# Substitutions in a nanobody designed against Peroxiredoxin-1

The starting design was a 112-residue nanobody that sat against a helix and neighbouring strands of Peroxiredoxin-1, a peroxide-reducing enzyme.

Starting design: EVQLVESGGGLVQAGGSLRLSCVASGIPVGNALMAWYRQPPGNERDWVATILFELTAYADSVKGRFTVSRDNAKNTLYLQMNSLEPEDTATYYCWDFANNIWGQGTLVTVSS

Target: MSSGNAKIGHPAPNFKATAVMPDGQFKDISLSDYKGKYVVFFFYPLDFTFVCPTEIIAFSDRAEEFKKINCQVIGASVDSHFCHLAWINTPKKQGGLGPMNIPLVSDPKRTIAQDYGVLKADEGISFRGLFIIDDKGILRQITVNDLPVGRSVDETGSDTIKPDVQKSKEYFSKQK

Predicted structure:
């Protein structure tokens, strides 16, 4: 188990980080900015991988429904906010996210992933993790999944998307 | 493995009531962010209601008539539907946010 401070029933680790906002602007946000709301804070391993886009898109498509229960959804990965923006500006047909209705937080120092206990130290990326934080900032639920496979459940309930992890890793590696 | 199974649909007269059930396995319903959607014939899925702990929210078209709830001991999500209208005719689905998993649906038909 990686070290971290995310414990159910305790204050969730605070952070301050640059995010790409739904309007496309970069903004520094903190978890504490969202006191008074429930927060669904989820980690995905890397931008531009097949593993995450269907789930992230589904979360974004439901953002208005979450607002009705006073809940903010926020995504995070280790990639820079410039990489997030590039992914958002890439059409879905080309492996992009398209426009997002939720903020995407950049964690290039891996400190947020480490504080939340989802950093894979040997690879420098996060597990897929989802954290539900209440309106007082208290962590209420943790879901962590080590599988790097995103599932797309179409109307028939079958997987329809195959990963192109190698091409994405080559692109990401060249930007370091 | 997460599975969701809806039941309780059927034919009902306008003004009547039904209670739908969604039995979950592989997740604890009490901690999950879950929702009900419906798909009218020939149309896209529409959001109906969401539940997260004590928080609930409803589409404007069902407010005051529908209530979402759960029974953690039975690991079951419910949708109580009152004062049903023919426009409520649809296949109703439950949905688990964290895993992006849908049930197979249960058909509700409201006759006038």
């Amino acid at each position: 188990m990686s070290s971290g401070n995310a414990k159910i029933g305790h204050p969730a680790p605070n952070f301050k980080a640059t995010a790409v906002m739904p309007d496309g602007q970069f903004k520094d946000i903190s978890l504490s900015d969202y006191k008074g709301k429930y927060v669904v804070f989820f980690f995905y391993p890397l931008d531009f991988t097949f593993v995450c886009p269907t789930e992230i898109i589904a979360f974004s498509d439901r953002a208005e429904e979450f607002k009705k229960i006073n809940c903010q959804v926020i995504g995070a990965s280790v990639d820079s906010h410039f990489c997030h923006l590039a992914w958002i500006n890439t059409p879905k047909k080309q492996g992009g996210l398209g426009p997002m209705n939720i903020p995407l937080v950049s964690d290039p120092k891996r400190t947020i992933a480490q504080d939340y206990g989802v950093l894979k130290a040997d690879e420098g990326i996060s597990f897929r993790g989802l954290f539900i934080i209440d309106d007082k900032g208290i962590l209420r639920q943790i879901t962590v999944n080590d599988l790097p496979v995103g599932r797309s459940v179409d109307e028939t309930g079958s997987d329809t998307i195959k990963p192109d992890v190698q091409k994405s890793k080559e692109y990401f590696s060249k930007q370091k | 493995e997460v599975q969701l199974v809806e039941s309780g649909g059927g034919l009902v007269q306008a003004g009547g009531s039904l209670r739908l059930s969604c039995v979950a396995s592989g997740i604890p319903v009490g901690n999950a962010l879950m929702a009900w959607y419906r798909q009218p014939p020939g149309n896209e899925r529409d959001w109906v209601a969401t539940i997260l702990f004590e928080l609930t929210a409803y589409a404007d078209s069902v407010k005051g008539r529908f209530t979402v709830s759960r029974d953690n001991a039975k690991n079951t999500l419910y949708l109580q539907m009152n004062s049903l209208e023919p426009e409520d005719t649809a296949t109703y689905y439950c949905w688990d946010f964290a895993n992006n998993i849908w049930g197979q649906g249960t058909l509700v038909t409201v006759s006038s």

All structures and effects were computed rather than measured, with each comparison resting on a predicted interface. Numbering is sequential along each chain and follows no antibody scheme.

Binder L33, F97 and A98 covered a hydrophobic patch formed by target V40, F59, F66 and L130. In CDR2, L52, F53 and L55 gathered around target Y38, while framework Y37 hydrogen-bonded to target R62 and E65. Each step modified the best design so far, called the reference, which changed only where stated.

## Step 1: L to R at position 33, L to I at 52, F to Y at 97

There was reason to expect weaker binding from these substitutions. The original residues had touched target side chains including F66, I69 and I132, and the variant could not be placed reliably. Adding charge and a hydroxyl to this nonpolar surface may have been costly.

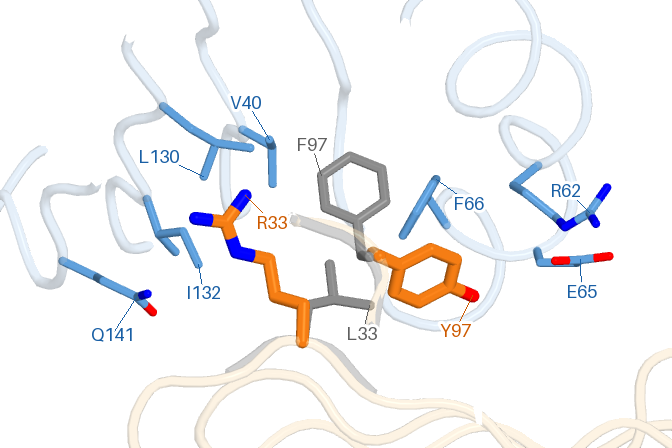
Binder Y97 and R33 are overlaid on the earlier pose near target F66, with old side chains gray, new ones orange and target residues blue. Only one of the repeated predictions is pictured each time, with dashes for its possible hydrogen bonds; the discussion ignores those that don't recur across predictions.

## Step 2: F to R at position 97

Following this substitution, the complex showed impaired predicted binding. Binder F97 had rested on target V40, F59, F66 and L130, whereas the arginine variant had no dependable pose. The patch probably offered nothing to compensate a buried charge.

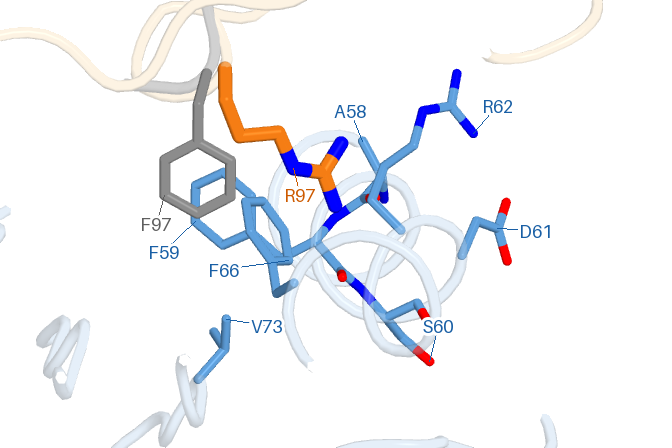
Binder R97 is overlaid on the earlier pose near target F59, R62 and F66.

## Step 3: L to N at position 33, F to Y at 97

With this pair, the binder was predicted to hold the target less tightly. Both original residues had contacted target F66, and the new placement was uncertain. Added polarity was again a plausible cause, though neither substitution was isolated.

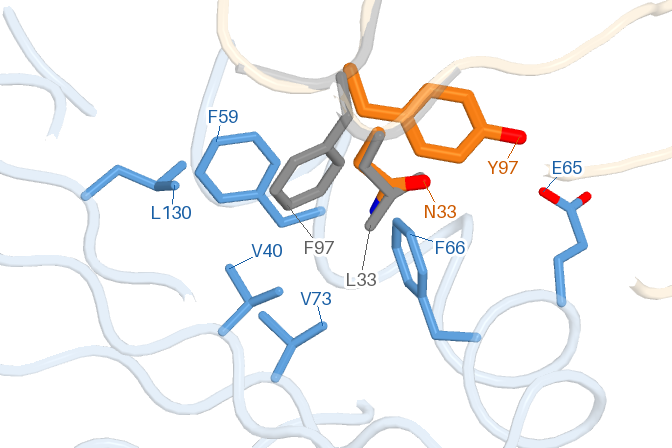
Binder N33 and Y97 are overlaid on the earlier pose near target V40 and F66.

## Step 4: L to R at position 55

Compared with the reference, this variant was computed to bind better and replaced it. Binder L55 had packed against target Y38 and I69. In a shifted pose, arginine kept the Y38 contact, hydrogen-bonded to the I69 backbone and formed a salt bridge with target D135. Here the charge had a partner, which likely explained the gain.

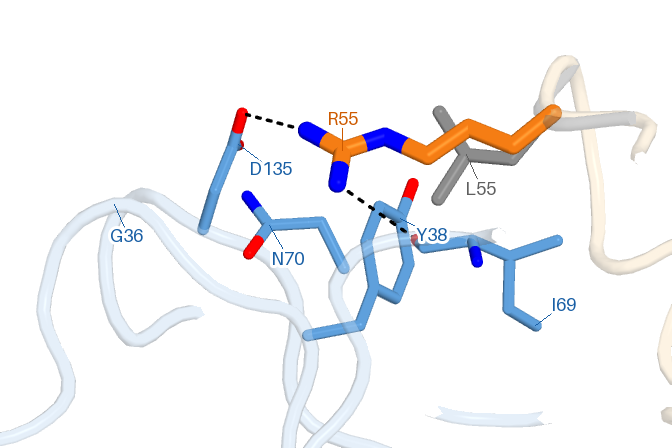
The substitution to binder R55 is shown with target Y38, I69 and D135.

## Step 5: A to T at position 32

This substitution seemed inconsequential for predicted binding and was not kept. A glancing contact with target Q141 became a hydrogen bond, which perhaps only repaid the cost of displacing water.

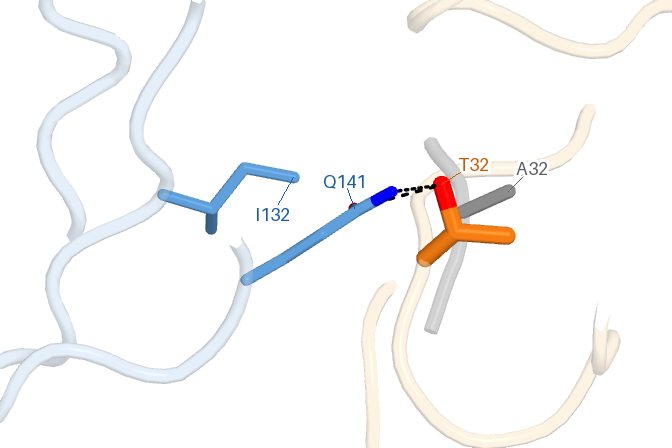
The substitution to binder T32 is shown with target I132 and Q141.

## Step 6: N to Y at position 31, R to L at 55

When these substitutions entered the reference, predicted binding declined, and no reliable pose emerged. Leucine could not keep the salt bridge to target D135. The bulky tyrosine may also have mattered, as binder N31 had only grazed target I132 and Q141.

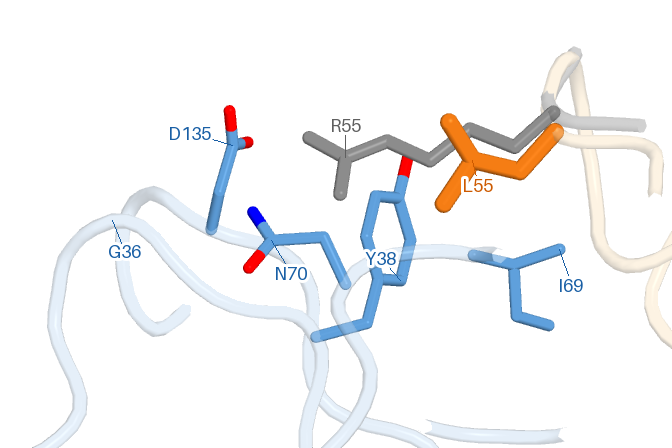
The return to binder L55 is shown with target Y38, I69 and D135.

## Step 7: L to F at position 33, F to L at 97

There was reason to expect stronger binding from this exchange, which was carried forward. Binder F33 kept the contact with target F66 and also reached V40 and I132, while L97 retained the partners of F97. Moving the ring may have filled the patch better, although binder L52 lost contact with target I69.

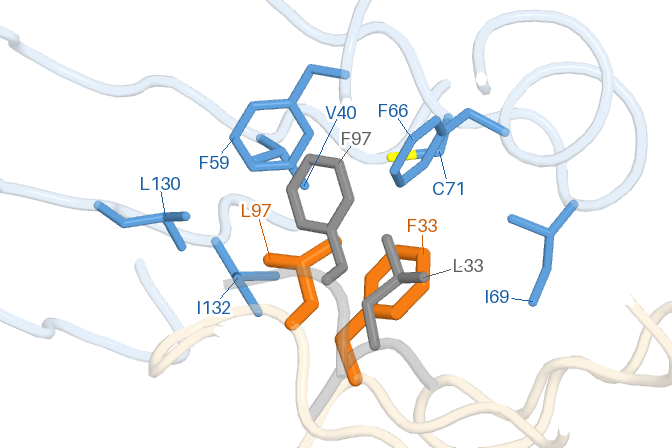
The substitutions to binder F33 and L97 are shown with target V40, F66 and I132.

## Step 8: I to G at position 51, F to S at 53

Following these substitutions, the complex showed severely impaired predicted binding and an uncertain pose. Binder F53 had lain against target Y38 and R140, while I51 had scarcely reached target I69. Serine probably gave up that packing, and glycine may have loosened CDR2.

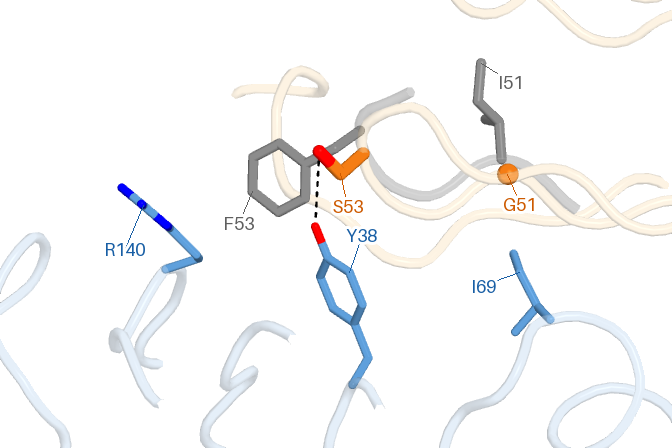
The substitutions to binder G51 and S53 are shown with target Y38, I69 and R140.

## Step 9: A to D at position 57

With aspartate here, the binder was predicted to bind far less tightly. Binder A57 had packed against target K68 and I69, but D57 found no lasting partner. The pose shifted, and binder F33, F53 and R55 each lost packing, suggesting that a carboxylate fitted poorly beside target I69 in this arrangement.

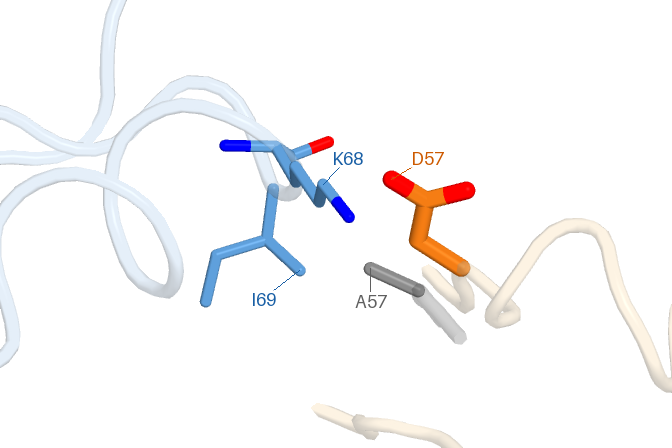
The substitution to binder D57 is shown with target K68 and I69.

## Step 10: F to R at position 53

Against the reference, this variant was computed to bind far worse. Arginine still touched target Y38 and R140 and added a hydrogen bond to Y38. However, its positive charge lay close to that of R140, and binder E54 approached target D135, so repulsion was a likely cause.

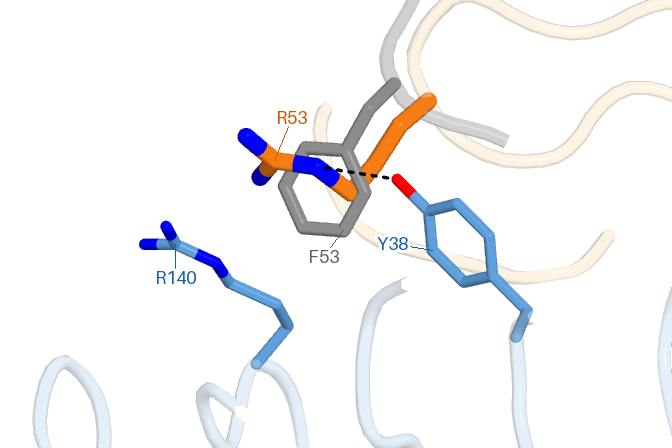
The substitution to binder R53 is shown with target Y38 and R140.

## Step 11: F to R at position 53, A to D at 57, A to S at 98

Together these substitutions seemed favorable to predicted binding, and all were kept. The pose shifted: binder R53 now hydrogen-bonded to the backbone of target R140, and binder D57 left target K68 and I69 to brush Y38. Binder S98 traded alanine's packing on target T143 for a hydrogen bond to Q141. Binder F33 moved from target V40 and F66 toward Y38.

R53 and D57 had each been very unfavorable alone, so the new pose apparently accommodated them. S98 was never tested separately.

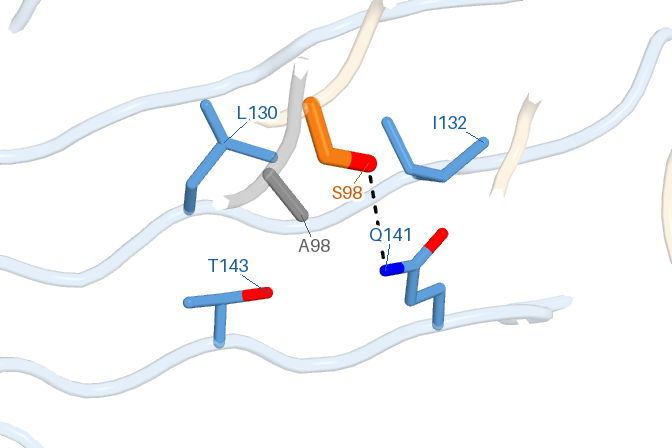
The substitution to binder S98 is shown with target I132, Q141 and T143.

## Step 12: L to F at position 97

When phenylalanine was reintroduced, predicted binding fell sharply. Binder L97 had been resting on target F66 and I69, and the variant lacked a trustworthy pose. The starting design had accepted this ring, but F33 and the shifted pose may have left it too little room.

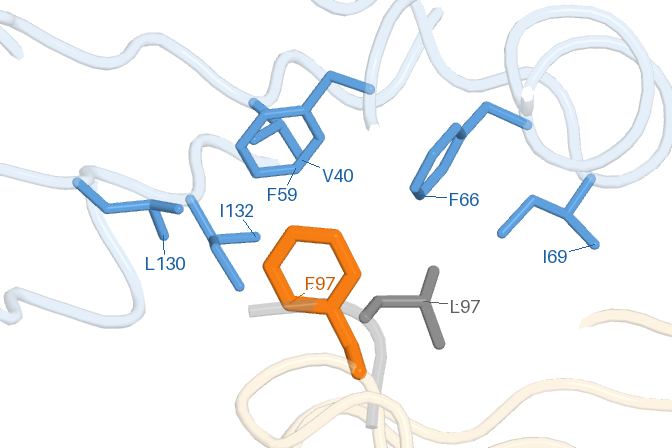
The return to binder F97 is shown with target F66 and I69.

## Step 13: F to Y at position 33, L to I at 52

There was reason to expect much weaker binding from this pair. Both original residues had packed against target Y38 and I132, and the variant's placement was unresolved. A buried hydroxyl or altered branching could have disturbed a close fit.

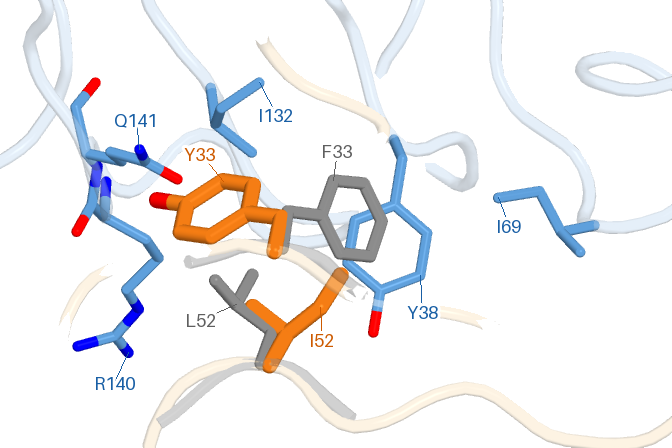
Binder Y33 and I52 are overlaid on the earlier pose near target Y38 and I132.

## Step 14: N to D at position 31, L to V at 52

Following these substitutions, the modelled complex showed greatly impaired binding and no settled pose. Valine may have been too short to reach target Y38, I132 and R140 as leucine had. The added charge, where binder N31 had skimmed target Q141, could also have contributed.

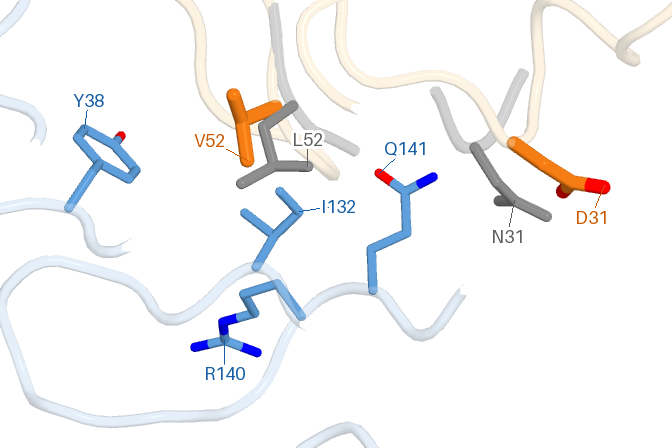
Binder D31 and V52 are overlaid on the earlier pose near target Y38, R140 and Q141.

## Step 15: L to F at position 52, L to F at 97, S to N at 98

With these substitutions, the binder was expected to bind far less tightly. It could not be positioned with confidence. All three enlarged side chains that already touched the target, suggesting crowding, and F97 alone had caused a large loss in step 12.

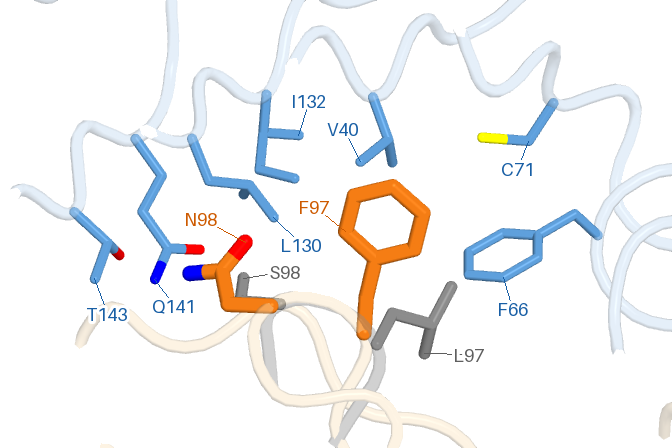
Binder F97 and N98 are overlaid on the earlier pose near target F66 and Q141.

## Step 16: P to N at position 28, T to V at 50

Relative to the reference, this pair gave better computed binding and was retained. Position 28 had no persistent target contact before or after, while position 50 stayed against target I69. Replacing a hydroxyl with a methyl plausibly suited that nonpolar neighbour, but the two effects were not separated.

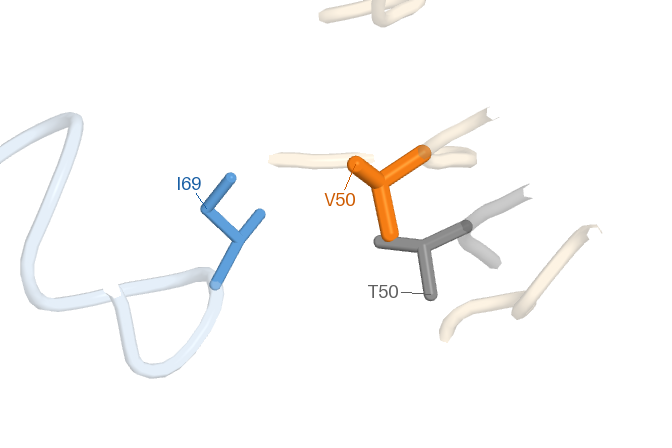
The substitution to binder V50 is shown with target I69.

## Step 17: A to T at position 32, T to I at 56

This pair seemed favorable to predicted binding and was kept. Position 32 still only grazed target Q141, and neither residue at 56 made steady contact. The backbone of binder F33 regained a hydrogen bond to Q141 lost in step 16, but the substituted residues' own contacts did not explain the gain.

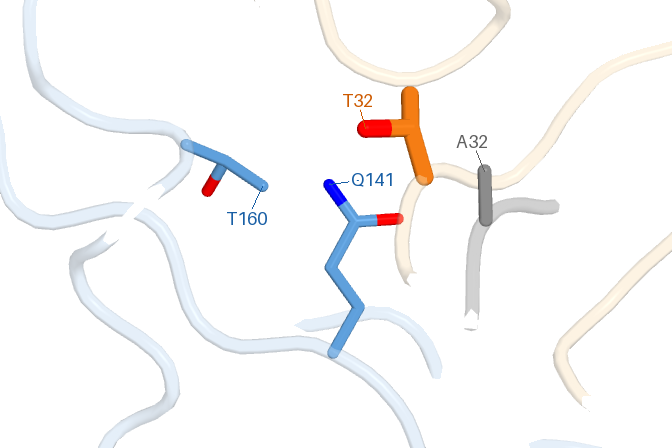
The substitution to binder T32 is shown with target Q141 and T160.

## The final design and what the target favored

Step 17 gave the best design, with a confidently modelled interface and far better predicted binding than the start.

Final design: EVQLVESGGGLVQAGGSLRLSCVASGINVGNTFMAWYRQPPGNERDWVAVILRERIDYADSVKGRFTVSRDNAKNTLYLQMNSLEPEDTATYYCWDLSNNIWGQGTLVTVSS

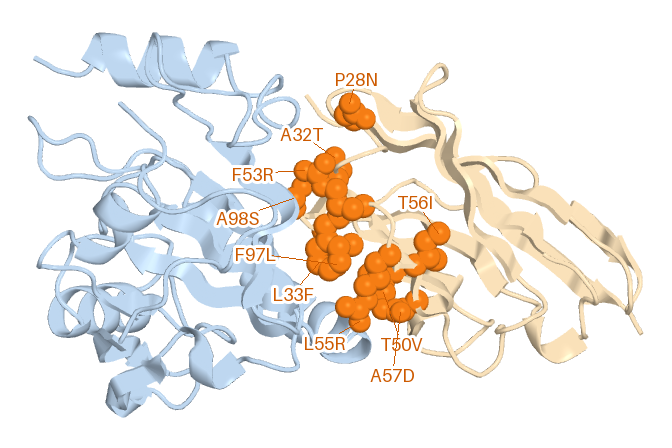
The final complex is shown with the target pale blue, the binder pale orange and side chains differing from the start as orange spheres.

The predictions favored a closely fitted hydrophobic core: binder F33 against target Y38, V40, I69 and I132, binder L52 against target Y38, I132 and R140, and binder L97 against target F66 and I69. Binder Y37, W47, V50 and W95 added packing along the helix.

Around this core they favored polar side chains with partners. Binder R55 paired with target D135, while binder R53, D57 and S98 hydrogen-bonded to the target's R140 backbone, Y38 and Q141, respectively. Those last three were favored as a set, and R53 or D57 alone was strongly disfavored. The predictions also argued against polar groups at binder positions 33 and 97 and against a ring at 97 alongside F33. Every variant replacing L52 fared worse, although each carried other substitutions too.